Mutations in a minibinder against an AtpZ/AtpI family protein

The target is an AtpZ/AtpI family protein from Balneolaceae.

Target sequence: MLHNLLPDKYAEYVGLGAEIAVSMALPIVAGYFLDEYFQLSPWLTLTGVLVGMLNFGLMIARIAKKLNQDDDK

Starting binder sequence: SPEVKEAIKFIKYIAGIQANIIFNVKKEIERKLKRRKEELKKEGSEEIKKKIEKLESMLFELLKKFNAFQIILKGFIDRAEANN

Folding the sequences together gives this model.
């Protein structure tokens, strides 16, 4: 019924927004709670932010690489 | 704490660099889109249409991910500055 559908708009839609929210927010939230547990506030939260920024930077690099490769063909 | 404030300053600095990189990538995609659309007008082909669709998808992905990133980062920075 819906199981053999081509990639549809809803699947792409959910994946795109959710991926960023999870990949960026998760390290920050994890750092926040670990800070509270170890009483290191806010150092682990700051570390989480940097991890999230690194993940975002890597994602942008992948987009840039795809852009250059497609142009060559 | 001066160390925490320095760390926040460093995060803001890195965020600025990333925004500049994203702006440059966006401009490059837009430039290539313009070129492919002009090629389509001269000599339309299925290959060129596919390249345009891919570039538009990449631009959409870039902008959506950048917007989500900026919202999350701004929320953190605003909260950290209010607490320090």
């Amino acid at each position: 019924m819906l199981h053999n559908l081509l990639p549809d708009k809803y699947a792409e839609y959910v994946g795109l927004g959710a991926e960023i929210a999870v990949s960026m927010a998760l390290p920050i939230v994890a750092g926040y709670f670990l800070d509270e547990y170890f009483q290191l506030s806010p150092w682990l939260t700051l570390t989480g932010v940097l991890v999230g920024m690194l993940n975002f930077g890597l994602m942008i690099a992948r987009i840039a690489k795809k852009l250059n490769q497609d142009d060559d063909k | 704490s001066p160390e925490v404030k320095e760390a926040i300053k460093f995060i803001k600095y890195i965020a600025g660099i990333q925004a500049n990189i994203i702006f440059n990538v966006k401009k490059e995609i837009e430039r290539k889109l313009k070129r492919r659309k002009e090629e389509l007008k001269k000599e339309g082909s299925e290959e060129i249409k596919k390249k345009i669709e891919k570039l538009e998808s990449m631009l959409f992905e870039l902008l959506k991910k950048f917007n989500a990133f900026q919202i999350i980062l701004k929320g953190f920075i605003d909260r950290a500055e209010a607490n320090n």

All structures and effects come from computing and comparing models of the complex, not from measurement.

The first variant carries E3G and V4D at the start of binder helix 1, where E3 rests against target W43 and V4 against target P42. The pair is computed to be unfavorable, so the starting design remains the baseline. G3 has no lasting contact, and D4 only grazes P42. Removing one side chain and charging the other probably costs nonpolar packing, though their separate effects are unknown.

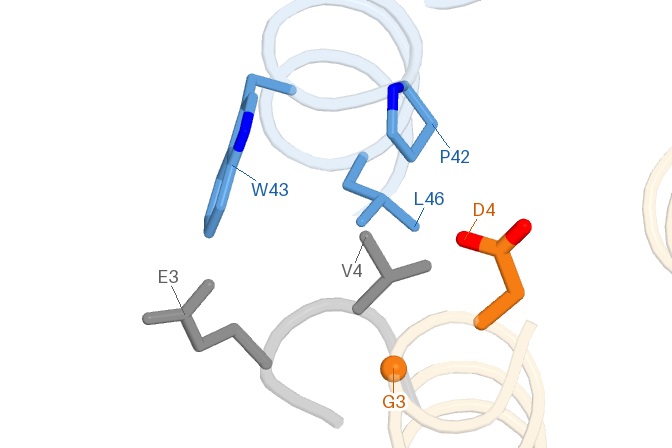
V4D and E3G near target P42, W43 and L46, with old side chains in gray, new ones in orange and target residues in blue. The close-ups each come from a single predicted structure, whose polar contacts are dashed; only those that persist from model to model count as bonds in the text.

The mutation I22V shortens a helix 1 side chain that lies against target F56 and I60. It outperforms the starting design in silico and becomes the baseline. V22 keeps both partners, while binder A68 loses contact with target I20. The smaller branched residue may fit more comfortably, but the contacts do not explain the gain.

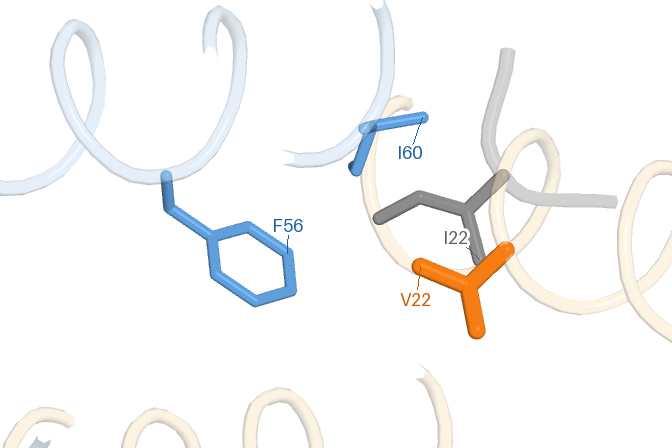
I22V beside target F56 and I60.

Q18Y replaces a helix 1 glutamine that hydrogen-bonds to the backbone of target M53. The computed effect is neutral, and Q18 stays. Tyrosine keeps that hydrogen bond and adds packing against target M53, F56 and G57. There seems to be room for a ring here, but added contact does not by itself improve a design.

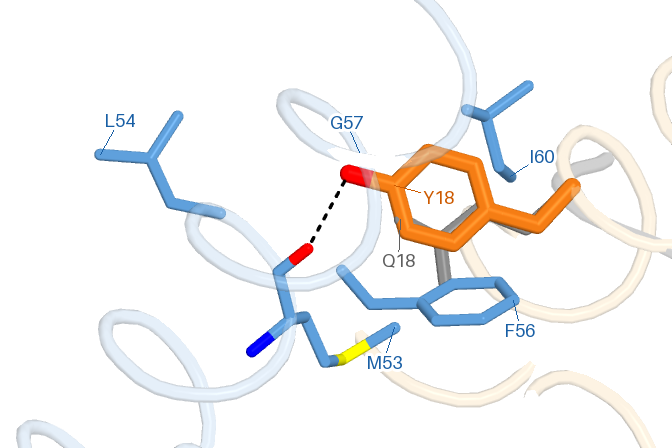
Q18Y among target M53, L54, F56, G57 and I60.

A7R and E28W come together in helix 1, where A7 touches target L46 and E28 touches target L67. This variant performs about like the baseline in silico and is not kept. The binder shifts its pose, with R7 forming salt bridges to target D35 and E36 and hydrogen bonds to target S41 and T45. W28 lies against target A64 and L67. Binder E3, V4 and I11 lose their respective contacts with target W43, P42 and V49, so the new interactions may merely repay lost packing.

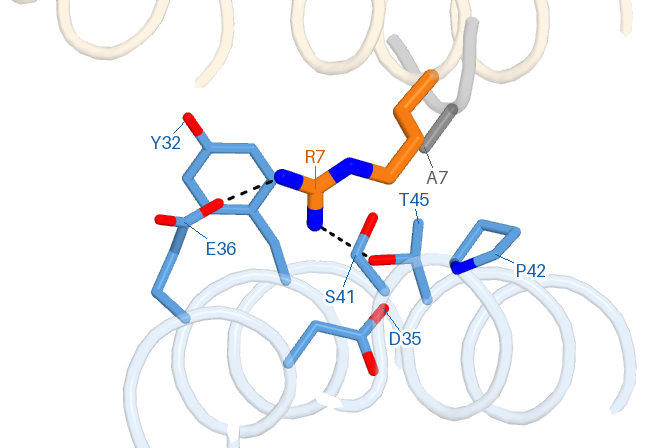
A7R near target Y32, D35, E36, S41, P42 and T45, with the old binder laid onto the new pose.

The next variant pairs I29V in helix 1 with F76L in helix 2. Binder I29 touches target L67, and F76 covers target T45, L46 and V49. The combination underperforms in silico and is dropped. V29 still reaches L67, whereas L76 leaves its former partners for target I28. Uncovering that patch is a plausible cost, although this comparison cannot separate the mutations.

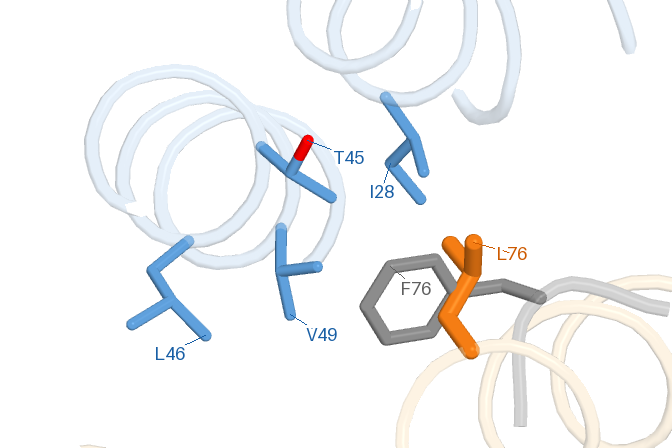
F76L with target I28, T45, L46 and V49.

V25F, F66I and I72M change both helices at once. In helix 1, V25 lies just within reach of target I60, I63 and L67. In helix 2, F66 meets target F56, and I72 meets target A21 and A25. The set is computed to be strongly unfavorable, and the baseline stands. The binder can no longer be placed reliably, so its new contacts cannot be read. Crowding at position 25 and loss of aromatic packing at 66 are possible causes, but both are conjecture.

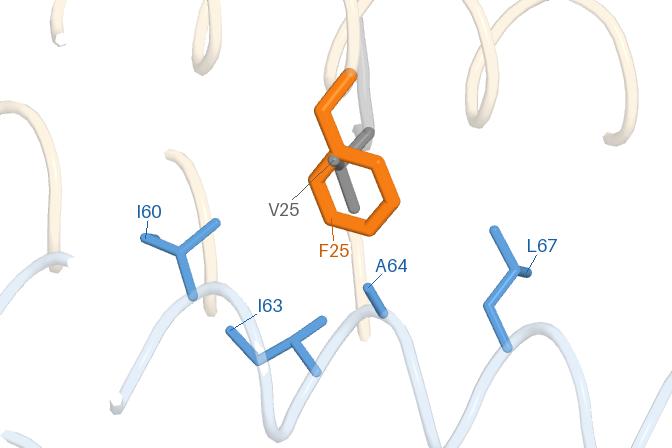
V25F near target I60, I63, A64 and L67.

V4K and I72L alter the binder valine that touches target P42 and the isoleucine that touches target A21 and A25. In silico, the variant underperforms the baseline and is set aside. K4 still contacts P42, while L72 keeps A25 and trades A21 for target I28. A charge beside proline or a differently branched side chain beside the alanines could fit less well, but the contacts single out neither.

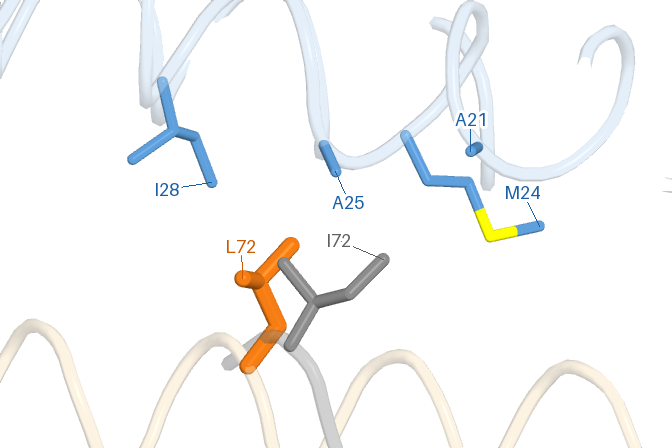
I72L beside target A21, M24, A25 and I28.

L62I and K65Y lie in the middle of helix 2, where L62 contacts target I63 and K65 lies along target I20 and M59. The computed effect is unfavorable, and neither is retained. I62 keeps its partner, and Y65 adds target F56 and I63 to the lysine's contacts, while binder A7 loses target L46. Lysine may suit this site because it offers both a nonpolar stem and a charged tip, which pairs with target E19 in the starting design. The changed branching at 62 could also be responsible.

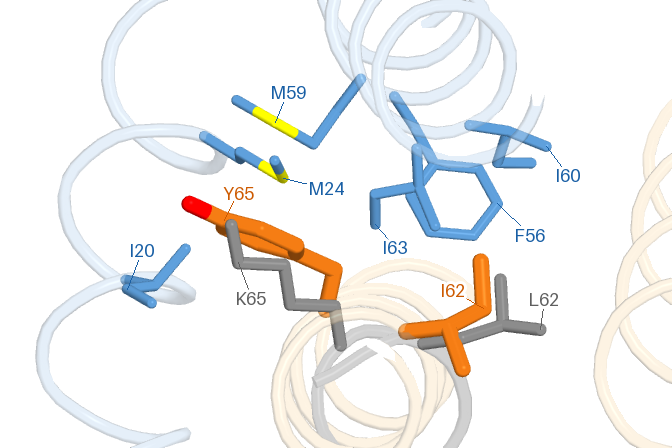
K65Y and L62I with target I20, F56, M59 and I63.

R79F and A80I sit near the end of helix 2, where neither original residue has a persistent contact with the target. Together they are computed to be favorable, and both join I22V in the baseline. F79 meets target Y32, and I80 meets target T45 and L46. Elsewhere, binder K65 regains its salt bridge with target E19, and several packing contacts rearrange. The likely benefit is a hydrophobic interface that extends farther along the helix, though neither mutation can be credited alone.

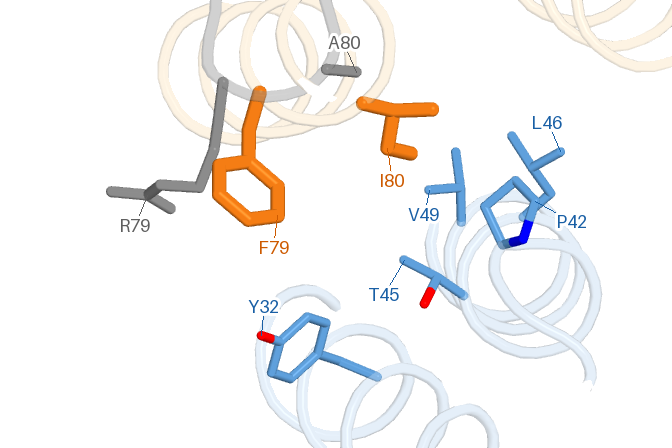
A80I and R79F near target Y32, P42, T45, L46 and V49.

I29V now appears alone, trimming the binder isoleucine next to target L67. It makes no appreciable computed difference, and I29 stays. Valine preserves the contact, so the extra carbon seems dispensable. This points to F76L as the likelier liability in the earlier pair, although the baseline has since changed.

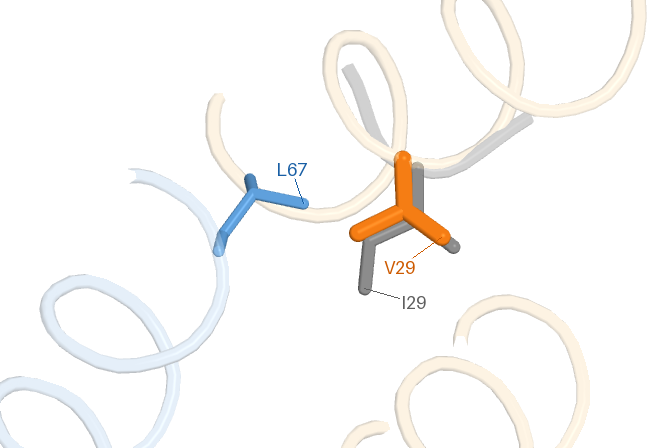
I29V beside target L67.

Another variant combines I29Y, at that same contact with target L67, and F69I, at a helix 2 ring that sits against target M24, M53 and F56. It underperforms by a wide margin in silico and is discarded. Y29 keeps L67 and adds both packing and a backbone hydrogen bond with target I63. I69 loses M53, binder M58 loses target I63 and L67, and binder E61 also loses I63. Isoleucine may underfill the central hydrophobic site, while tyrosine may displace its neighbors.

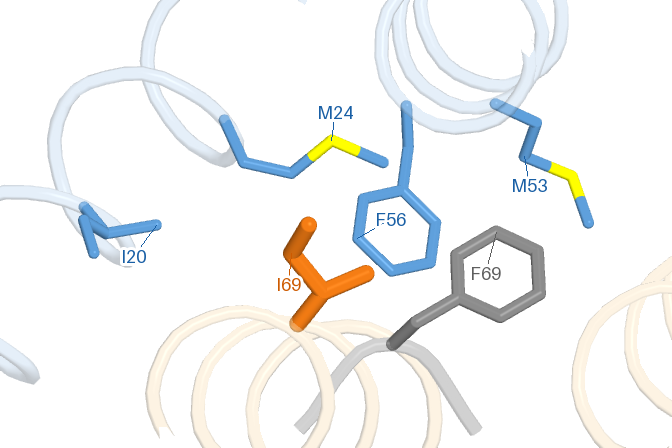
F69I among target I20, M24, M53 and F56.

K64F, F69W and F76V all fall on helix 2. In the baseline, K64 touches target L16, F69 touches target M24, M53 and F56, and F76 now lies against target A25 and I28. The variant outperforms in silico, and all three mutations enter the baseline. F64 spans target L16 and I20, W69 keeps the old partners and adds target I28 and G52, and V76 contacts target I28 and V49. Larger rings plausibly cover this nonpolar surface more fully, with valine perhaps leaving room for the tryptophan. The gain belongs to the set, and it comes despite binder E61 now lying near the like-charged target E19.

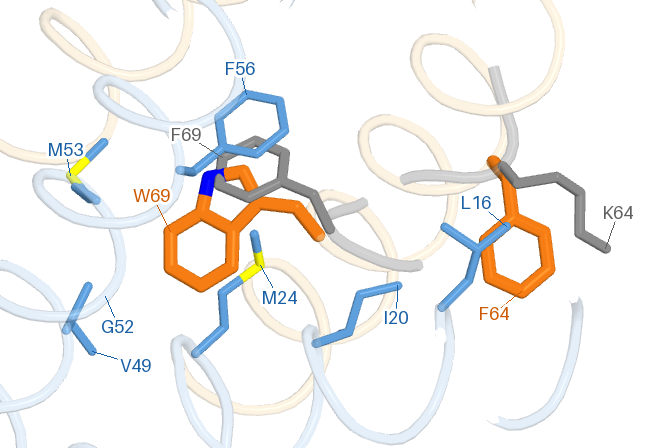
F69W and K64F with target L16, I20, M24, G52, M53 and F56.

R35A, F60V and N84D are tested together. R35 in helix 1 forms a salt bridge with target D71, F60 in helix 2 rests on target Y13 and L16, and the terminal N84 touches target P42. The result is computed to be about even, and the baseline is unchanged. A35 and D84 make no stable contact, V60 only brushes Y13, and binder K54 loses its salt bridge with target D70. These peripheral interactions appear to contribute little.

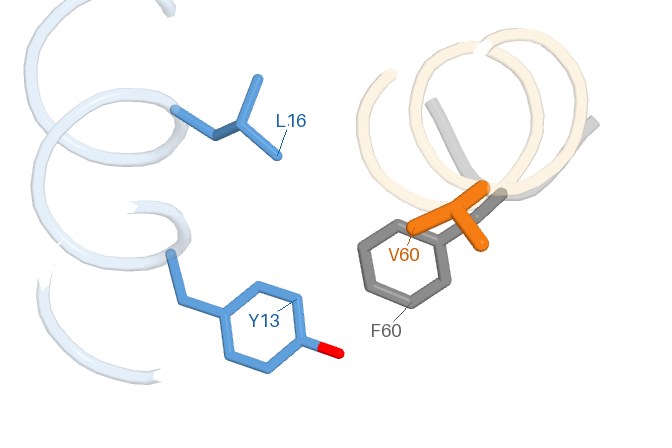
F60V beside target Y13 and L16.

I29Y is next combined with R35Y and I80V. Beforehand, binder I29 touches target L67, R35 pairs with target D71, and I80 contacts target P42 and L46. The variant roughly matches the baseline in silico and is not adopted. Y29 again hydrogen-bonds to the backbone of target I63, Y35 has no regular partner, and V80 keeps the isoleucine's contacts. Because tyrosine at 29 is tolerated here, F69I becomes the stronger suspect for the earlier large loss, though the surrounding residues differ.

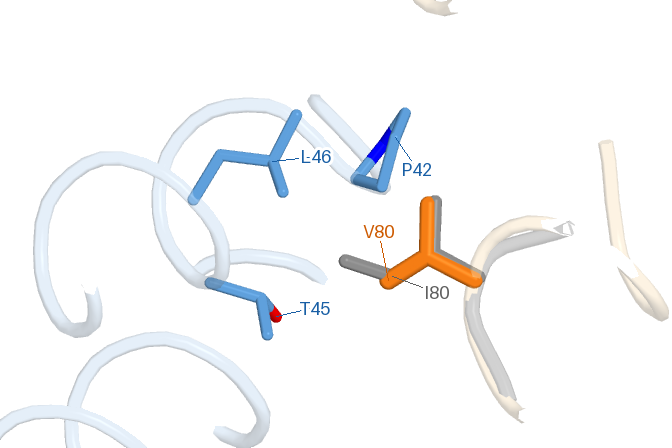
I80V near target P42, T45 and L46.

F60V and V76W shrink one helix 2 residue and enlarge another. F60 lies on target Y13 and L16, and V76 on target I28 and V49. The computed outcome is essentially unchanged, so neither is carried forward. V60 skims target E12 and Y13, while W76 keeps I28 and exchanges V49 for target V29, Y32 and T45. Position 76 can apparently hold a large ring even alongside binder W69, which argues against a strict need for a small residue there.

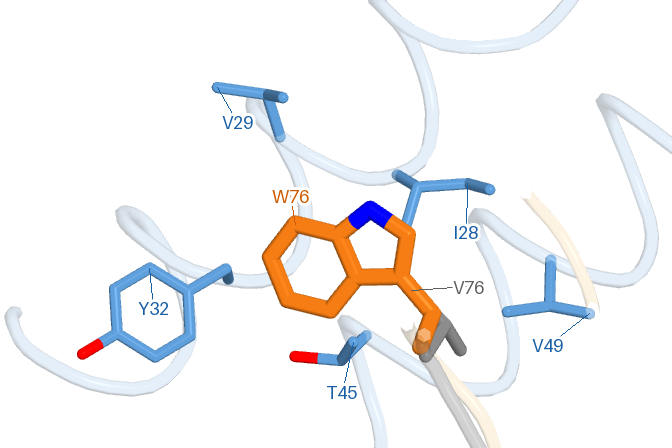
V76W among target I28, V29, Y32, T45 and V49.

E28V replaces the helix 1 glutamate that leans on target L67. It is computed to be neutral, and E28 remains. Valine makes the same contact, suggesting that this position needs only some carbon surface beside the leucine and does not depend on charge.

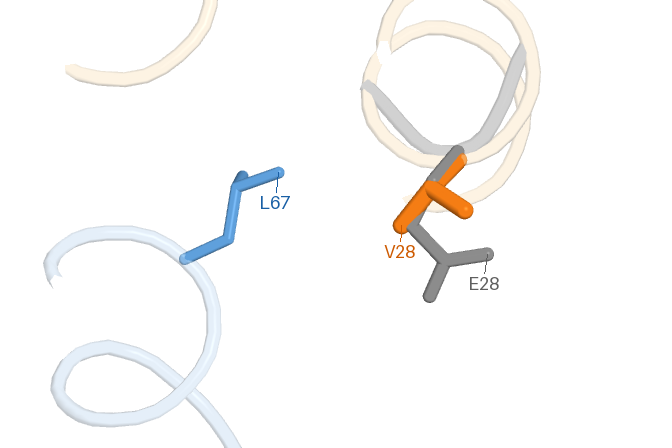
E28V beside target L67.

M58D and F79Y modify helix 2, where M58 contacts target I63, K66 and L67, and F79 contacts target Y32. In silico, the pair comes out about level with the baseline and is not kept. D58 gives up the methionine's packing for a salt bridge with target K66, and Y79 stays against Y32. The charge pair may compensate for the lost packing, and either ring seems to serve at 79.

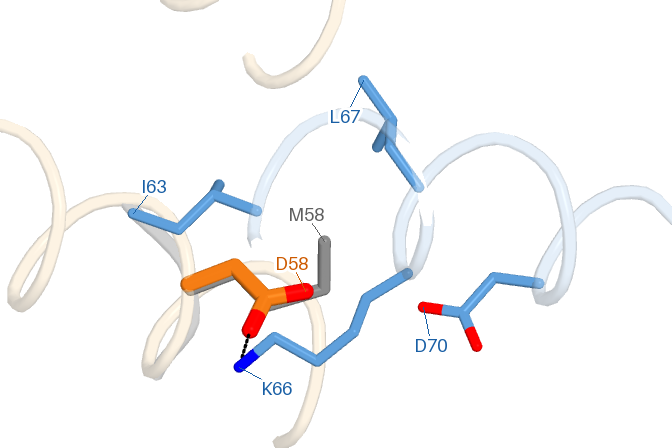
M58D with target I63, K66, L67 and D70.

The best design overall carries I22V, K64F, F69W, F76V, R79F and A80I. It far outperforms the starting design in silico, and its interface is predicted with confidence.

Final binder sequence: SPEVKEAIKFIKYIAGIQANIVFNVKKEIERKLKRRKEELKKEGSEEIKKKIEKLESMLFELLFKFNAWQIILKGVIDFIEANN

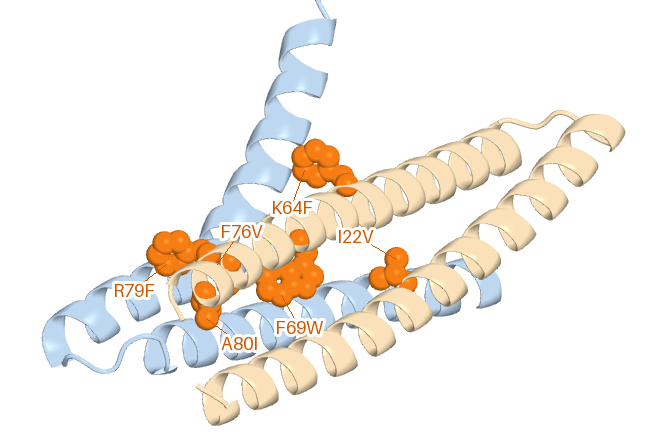
The whole final complex, with the target in pale blue, the binder in pale orange and side chains that differ from the start as orange spheres.

Against this target, the predictions favor a long hydrophobic face built from both binder helices. At its center they favor a large aromatic residue at binder position 69, against target M24, I28, G52, M53 and F56. In the best design this is flanked by F64 on target L16 and I20, F66 on target F56, and V76 on target I28 and V49. Toward the end of helix 2, they favor an aromatic ring at 79 for target Y32 and a branched aliphatic residue at 80 for target P42 and L46. Most of these preferences rest on combined mutations. Only valine over isoleucine at 22, facing target F56 and I60, is an isolated gain.

Binder positions 18, 28, 29, 35, 58, 60 and 84 appear more permissive, and new salt bridges from positions 7 and 58 bring no net predicted benefit in the variants that carry them. The predictions disfavor stripping the packing from binder positions 3 and 4, and they disfavor the pairs I29V with F76L, V4K with I72L, and L62I with K65Y. The combinations most to be avoided are those that replace a central ring at 66 or 69 with isoleucine while adding bulk at 25 or 29.